Editing a minibinder against CdiI

The target is CdiI.

Target sequence: MRIELESEAGVLRFLVKSTGAKNYFFDFDIVCDWNKKFSGCLPDRLFCSLNFDDIKRLVEYFYRHKLSVLADKVDGTLVFMPLENDFQIRFMAGEADSLEEGCFWIGFLFNFGGKDEDSSNVYFGFEASIDFSAVDDFCSSLRELIPDK

Starting binder sequence: RRRSIKLLFSNPDYDVVVEQDDDDPDLVDVFAYDKDGDLLFAAAMPLRDVDIGNVQQVVEYRLQQ

The two are predicted to dock like this:
Amino acid sequence: MRIELESEAGVLRFLVKSTGAKNYFFDFDIVCDWNKKFSGCLPDRLFCSLNFDDIKRLVEYFYRHKLSVLADKVDGTLVFMPLENDFQIRFMAGEADSLEEGCFWIGFLFNFGGKDEDSSNVYFGFEASIDFSAVDDFCSSLRELIPDK
Amino acid sequence: RRRSIKLLFSNPDYDVVVEQDDDDPDLVDVFAYDKDGDLLFAAAMPLRDVDIGNVQQVVEYRLQQ
Repeated sequence: MRIELESEAGVLRFLVKSTGAKNYFFDFDIVCDWNKKFSGCLPDRLFCSLNFDDIKRLVEYFYRHKLSVLADKVDGTLVFMPLENDFQIRFMAGEADSLEEGCFWIGFLFNFGGKDEDSSNVYFGFEASIDFSAVDDFCSSLRELIPDK
Repeated sequence: RRRSIKLLFSNPDYDVVVEQDDDDPDLVDVFAYDKDGDLLFAAAMPLRDVDIGNVQQVVEYRLQQ
């Protein structure tokens, strides 16, 4: 299974470890291959849980943002957070000539806090650009986890 | 251009941006902002010391001065 998010910060590889049939969850190890500039600053291996709705919303957020970048209609910072709050993605400005050629910046922040209340959340991560082709590949791979379209 | 890769830290009280220093590759610049986006301070630290705990410690020390 190759579910990879490639950016200028490095490559995040989402490895499926288990599935929760009752709750329709996927547990992932995220194996991180960081850019050498900040190598050693972030952990090489992290964990997240995504349910089917999280995966659908994540794919939707990426596609909507691609369209907003292409249309030059990015307004403010859109934030994605899964139900278990293991990370957040901040969607930022970009440039595009077409649906096939463009890029935008994201902040990808892992939650190292307690997660039991808002005041216990502590995020640490990176801000880097991501090409549209990498977005398309990541989203296509995520959609393969969902049995319906 | 100047859109380089950055490290980001965020808790309920503040946001932090960590960038490699333009002049010294062994240093990073640490910029701390309140939740309204206003700069609280800027500082430098060695790149080799950068991790989640040390960044947080630097910021909290400076904010309590």

All structures and outcomes here are computed, with changes in binding judged from predicted interfaces rather than measured at the bench.

Step 1. What does Phe9→Tyr/Asn11→Ser do in the binder's first strand? Result: The pair comes out far behind the starting design in the prediction, with no reliable placement on the target. Phe9 normally rests against target Val122 and Phe124, while Asn11 only grazes Asn121 and Val122. Tyrosine's hydroxyl may suit that greasy patch poorly, but either edit could be responsible. The starting design remains the current lead.

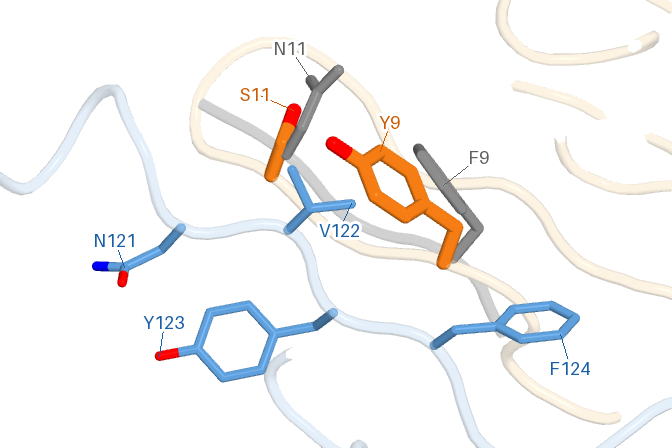
Phe9→Tyr/Asn11→Ser is laid onto the earlier pose beside target Asn121, Val122, Tyr123 and Phe124, with old side chains gray, new ones orange and target residues blue. The close-ups each come from a single predicted structure, whose polar contacts are dashed; a bond that most other predictions lack is treated as absent in the text.

Step 2. How does Gln20→Trp fare in the binder's second strand? Result: It comes out ahead in the prediction and becomes the current lead. Glutamine hardly reaches target Lys37 and Phe38, whereas tryptophan lies against both, probably because its broad ring can cover the lysine's carbon chain and the aromatic next to it. Binder Ile5 also gains target Lys37 while losing Ala9, and binder Leu47 leaves target Phe38.

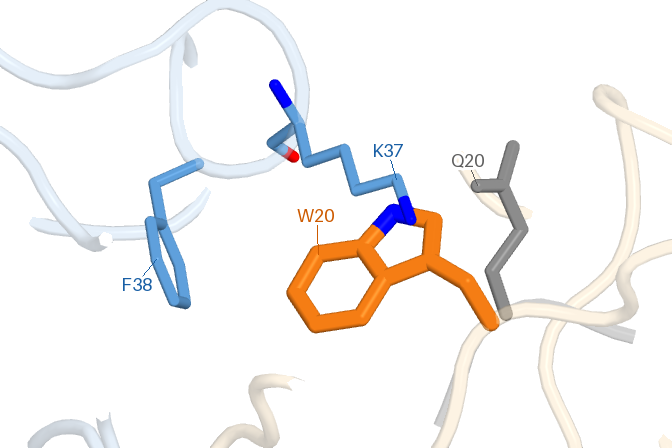
Gln20→Trp is shown with target Lys37 and Phe38.

Step 3. What follows from Ile5→Leu, in the loop before the binder's first strand? Result: The variant falls far behind in the prediction, has no dependable binding position and is dropped. Ile5 fits among target Glu8, Lys37, Phe38 and Ala128. Leucine is the same size but branches farther from the backbone, which suggests that shape matters here as well as greasiness.

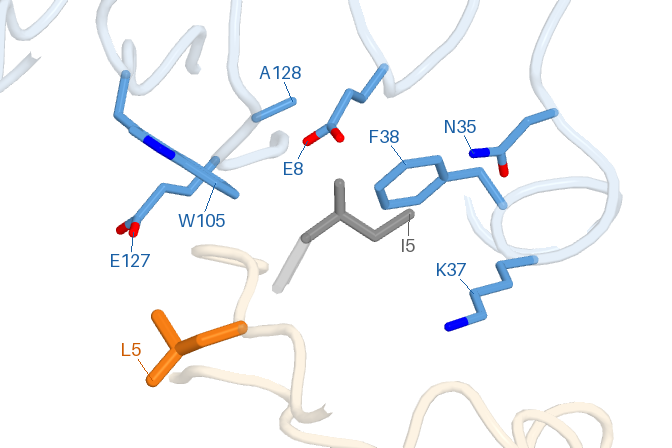
Ile5→Leu is laid onto the earlier pose near target Glu8, Lys37, Phe38 and Ala128.

Step 4. How does the binder respond to Arg1→Trp/Leu8→Trp? Result: The prediction puts it far behind, without a trustworthy pose, so neither edit is kept. Arg1, at the chain's tip, just brushes target Glu95. Leu8, in the first strand, nestles against target Leu109, Phe126 and Glu127 and makes a backbone hydrogen bond with Gly125. Crowding that strand pairing with tryptophan is a plausible cause, though the edits are not tested apart.

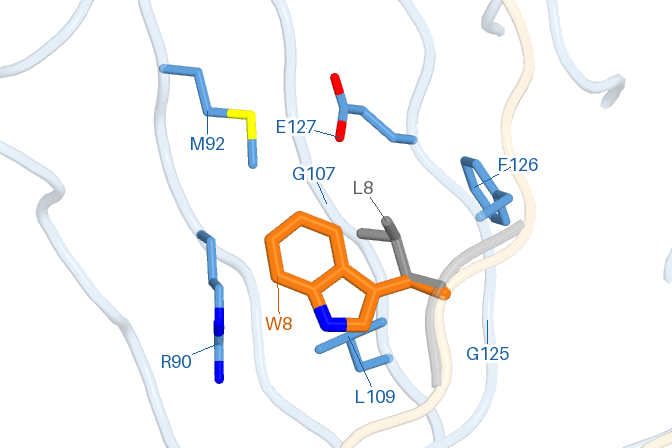
Leu8→Trp is shown with target residues including Leu109, Gly125, Phe126 and Glu127.

Step 5. What is the effect of Asp51→Ser, in the loop before the binder's first helix? Result: It comes out about level in the prediction, and the current lead stands. Both side chains only skim target Cys41 and Phe124, so the negative charge seems to contribute little.

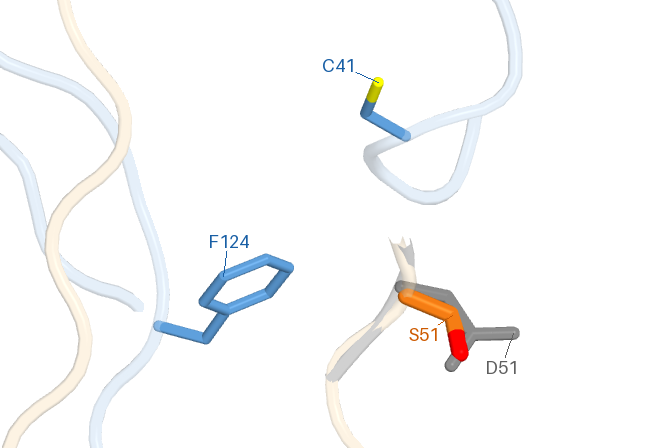
Asp51→Ser is shown with target Cys41 and Phe124.

Step 6. What about Val50→Pro, in the same binder loop? Result: This variant lands far behind in the prediction, with its placement uncertain, and is set aside. Val50 sits against target Cys41. Proline restricts the backbone and removes its amide hydrogen, which may distort the loop that presents this contact.

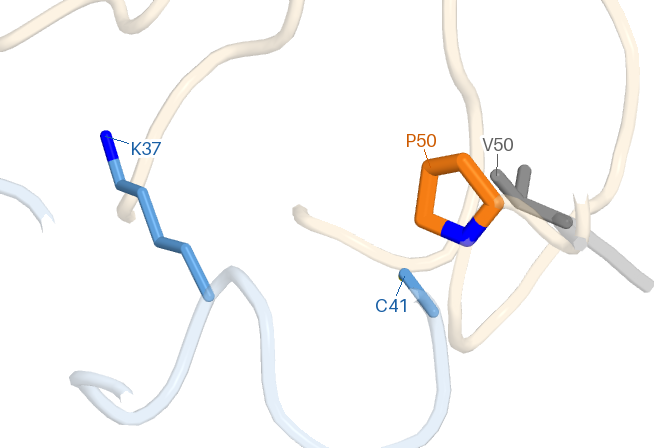
Val50→Pro is laid onto the earlier pose beside target Lys37 and Cys41.

Step 7. How does Arg3→Glu play out near the binder's N-terminus? Result: Far behind in the prediction and lacking a reliable pose, it is not carried forward. Arg3 lies against target Trp105 and forms a salt bridge with Glu127. Glutamate would replace that attraction with two neighbouring negative charges, a likely reason for the loss.

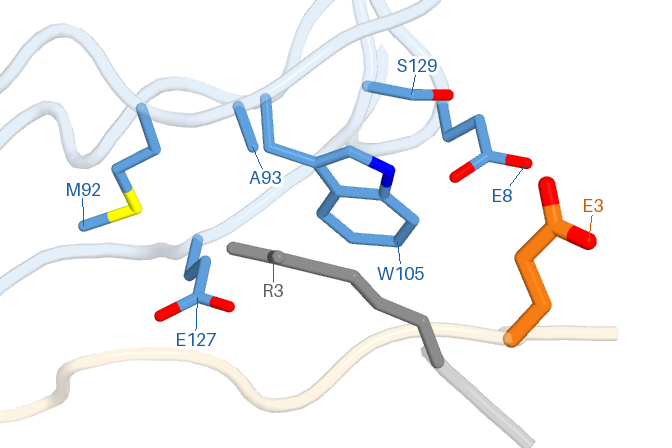
Arg3→Glu is laid onto the earlier pose near target Met92, Trp105 and Glu127.

Step 8. What comes of Ile5→Val/Asp22→Glu, both in binder loops? Result: The pair comes out ahead in the prediction, and both edits join Trp20 in the current lead. Val5 keeps target Glu8, Phe38 and Ala128 but gives up Lys37. Valine shares isoleucine's branching next to the backbone, which may explain why it is tolerated where leucine is not. Binder residue 22 makes no lasting target contact in either form. The contacts do not explain the gain, and neither edit can be credited alone.

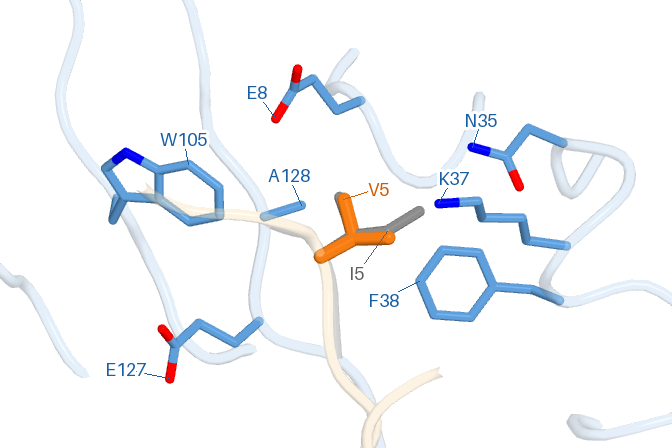
Ile5→Val is shown with target residues including Glu8, Lys37, Phe38 and Ala128.

Step 9. Where does Asp51→Ile leave the binder? Result: It comes out behind in the prediction, so Asp51 stays. Isoleucine turns a glancing touch on target Cys41 into a close contact, and binder Leu47 reaches Cys41 too, but binder Val50 loses its hold there. The larger hydrophobic side chain appears to rearrange the loop, trading away an existing contact in a way that serine does not.

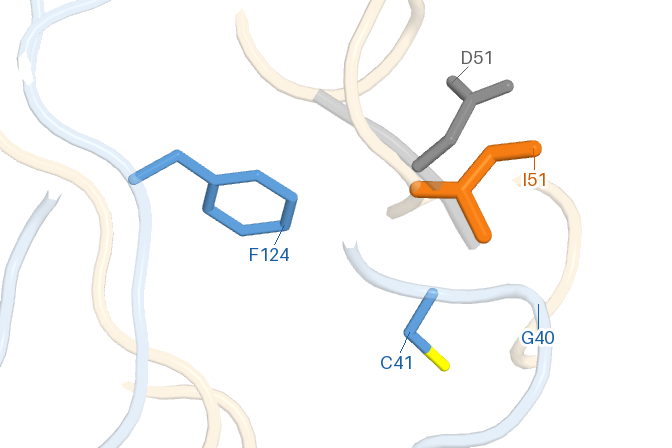
Asp51→Ile is shown with target Gly40, Cys41 and Phe124.

Step 10. What does Ile52→Val do in the binder's first helix? Result: The prediction places it ahead, and Val52 joins the current lead. Like isoleucine, valine presses against target Phe112 and Phe124, and binder Val55 now meets Phe124 as well. Trimming one carbon may let the helix settle closer to these aromatic rings.

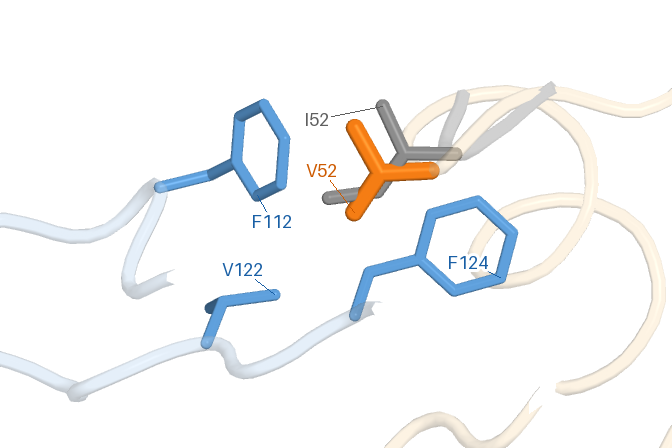
Ile52→Val is shown with target Phe112, Val122 and Phe124.

Step 11. How does the binder fare with Phe9→Tyr/Asp51→Glu? Result: It comes out far behind in the prediction, cannot be placed with confidence and is discarded. In the current lead, Phe9 covers target Val122 and Phe124, while Asp51 is only on the fringe of Cys41 and Phe124. Both variants containing Tyr9 fall far back, which points to its hydroxyl, although tyrosine is never tried by itself.

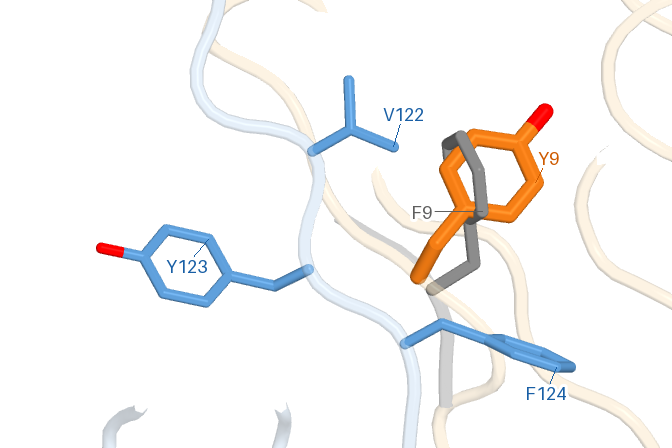
Phe9→Tyr is laid onto the earlier pose beside target Val122, Tyr123 and Phe124.

Step 12. What happens with Arg3→Lys in the binder's opening loop? Result: The prediction is roughly a tie, and Arg3 is retained. Lysine still lies against target Trp105 but lacks the salt bridge to Glu127. That bridge therefore seems dispensable when the side chain remains long and positive.

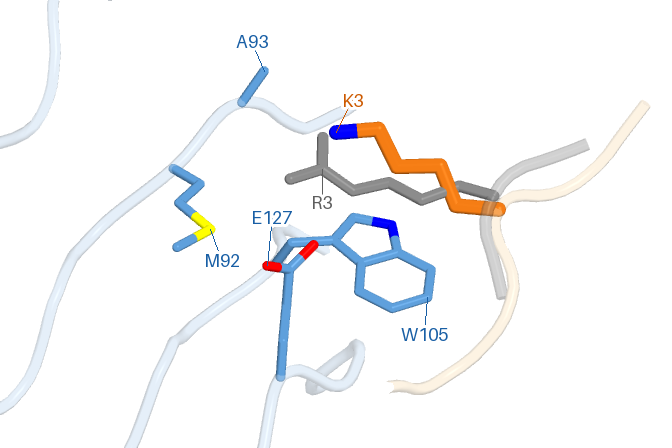
Arg3→Lys is shown with target Met92, Ala93, Trp105 and Glu127.

Step 13. What is the outcome of Asn11→His/Val52→Pro, in the binder's first strand and first helix? Result: Together they come out behind in the prediction, and the current lead is unchanged. His11 grazes target Asn121 and Val122 as asparagine does. Pro52 still meets target Phe112 and Phe124, but binder Val55 slips off Phe124. Proline may shift the helix, though a share for histidine cannot be ruled out.

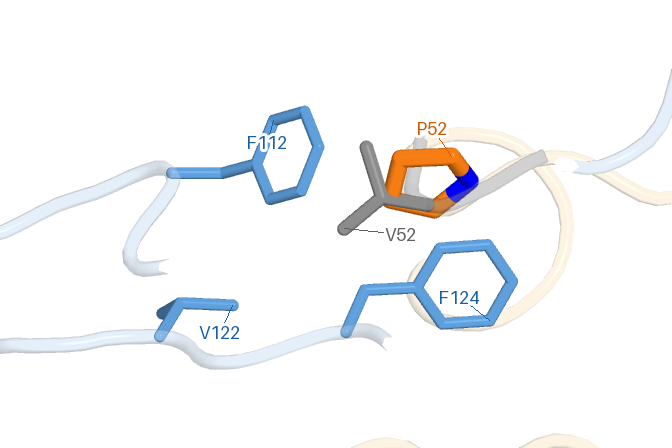
Val52→Pro is shown with target Phe112, Val122 and Phe124.

Step 14. How does Asn11→Pro go, in the binder's first strand? Result: It trails far behind in the prediction and is left out. A light touch on target Asn121 remains and the one on Val122 disappears, too little to explain so large a drop. Proline may strain the strand next to binder Ser10, which hydrogen-bonds to target Arg90 and the backbone of Tyr123.

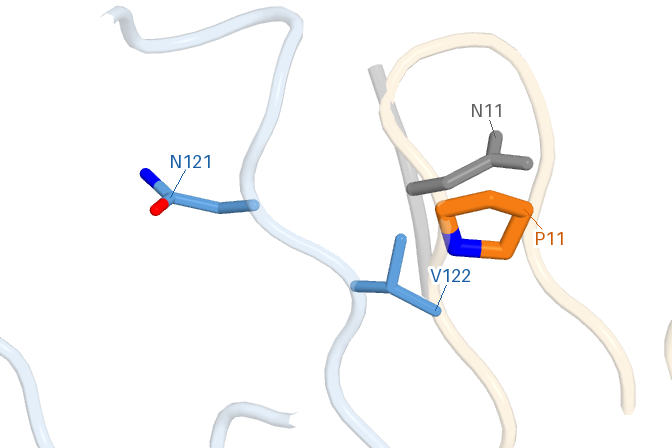
Asn11→Pro is shown with target Asn121 and Val122.

Step 15. What does Arg3→His/Val52→Met do to the binder? Result: The combination ends far behind in the prediction, so neither edit is adopted. His3 keeps target Trp105 but loses the Glu127 salt bridge, and unlike lysine it is mostly uncharged. Met52 still touches target Phe112 and Phe124, yet binder Val55 loses Phe124, perhaps because the longer side chain holds the helix away. Either edit, or both, could account for the drop.

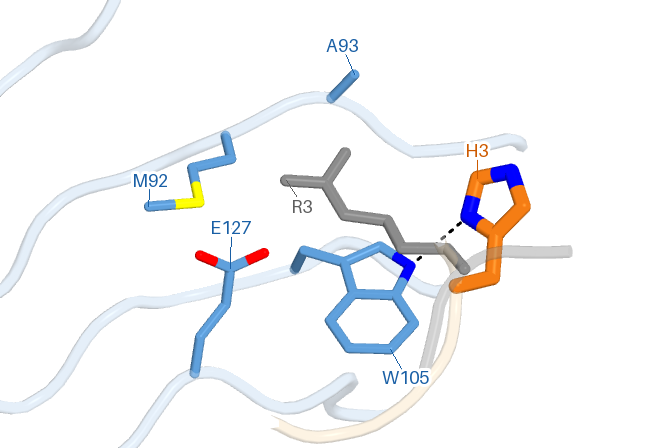
Arg3→His is shown with target Met92, Ala93, Trp105 and Glu127.

Step 16. What follows from Lys6→Asp in the binder's first strand? Result: The design comes out far behind in the prediction, with no settled pose, and Lys6 stays. This lysine engages target Glu127 through backbone hydrogen bonding, side-chain packing and a salt bridge. Aspartate probably repels Glu127, and it is also a poor strand former.

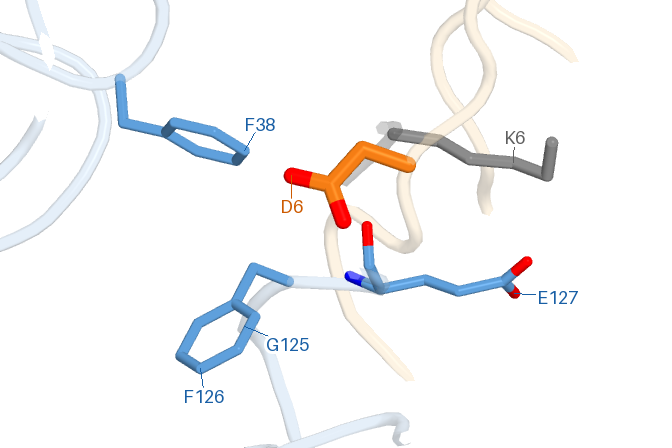
Lys6→Asp is laid onto the earlier pose near target Phe38, Gly125, Phe126 and Glu127.

Step 17. How does Ser4→Leu fare in the binder's opening loop? Result: It finishes about even in the prediction and is not taken up. Leucine, like serine, makes only passing contact with target Trp105, so its extra hydrophobic surface apparently finds little to cover.

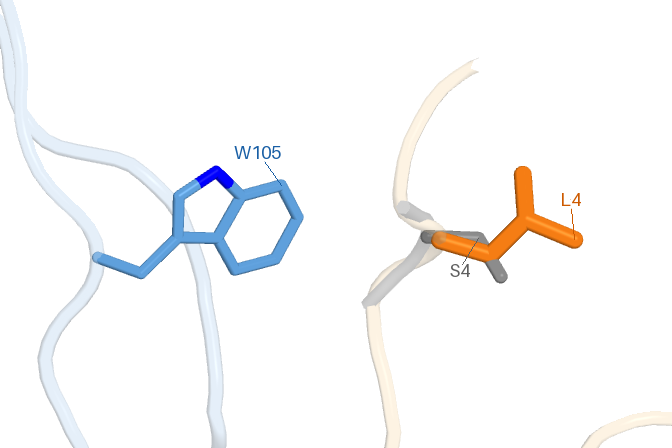
Ser4→Leu is shown with target Trp105.

Step 18. What comes of Val50→Met, in the loop before the binder's first helix? Result: It comes out far behind in the prediction, and Val50 stays. Valine sits snugly on target Cys41, whereas methionine only brushes Cys41 and Phe124, and binder Asp51 takes up the Cys41 contact. Binder Trp20 also loses a hydrogen bond to the backbone of target Lys37, and binder Val55 leaves target Phe124. The longer side chain seems to unsettle the fit well beyond its own loop.

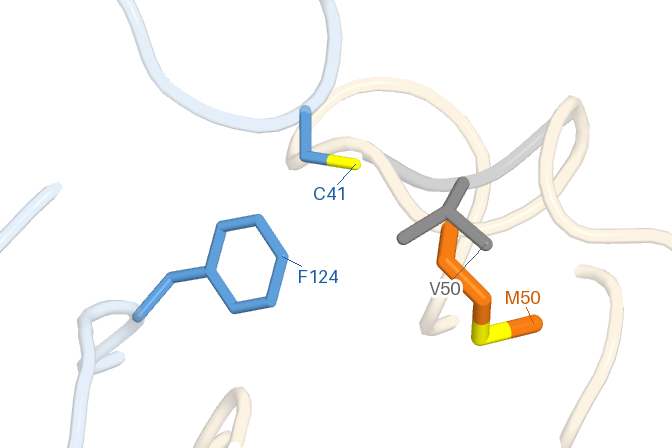
Val50→Met is shown with target Cys41 and Phe124.

The best design overall is the lead from step 10, carrying Ile5→Val/Gln20→Trp/Asp22→Glu/Ile52→Val. It comes out far ahead of the starting design in the prediction, with a confidently modelled interface.

Final binder sequence: RRRSVKLLFSNPDYDVVVEWDEDDPDLVDVFAYDKDGDLLFAAAMPLRDVDVGNVQQVVEYRLQQ

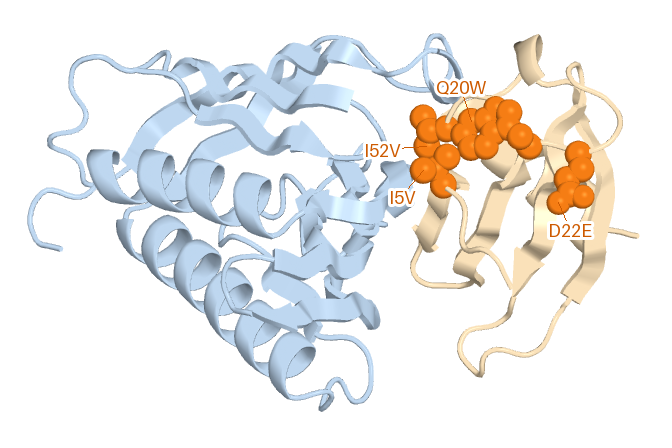
The whole final complex is shown with the target pale blue, the binder pale orange and the side chains that differ from the start as orange spheres.

What does CdiI want from a binder? The predictions favor a strand that pairs with the target's own, with binder Lys6, Leu8 and Ser10 making backbone hydrogen bonds to target Glu127, Gly125 and Tyr123. Hydrophobic side chains fill out this pairing: binder Leu7 against target Phe38, Cys41, Leu42 and Phe124, binder Leu8 against target Leu109 and Phe126, and binder Phe9 against target Val122 and Phe124. Near target Glu127, positive charge is favored, as lysine at binder position 6 and arginine or lysine at position 3, which also covers target Trp105.

Around the strand, the predictions favor a large aromatic at binder position 20, over target Lys37 and Phe38, and compact branched side chains elsewhere. That means valine or isoleucine at position 5 by target Phe38, valine at 50 on target Cys41, and valine at 52 on target Phe112 and Phe124, where binder Val55 adds to the Phe124 contact. Binder position 4 accepts leucine and position 51 serine, without gain.

The predictions disfavor acidic residues at binder positions 3 and 6, leucine at 5, proline at 11 or 50, methionine at 50 and isoleucine at 51. Tryptophan at 8, tyrosine at 9, histidine at 3 and proline or methionine at 52 also call for caution, though each is seen only alongside another edit.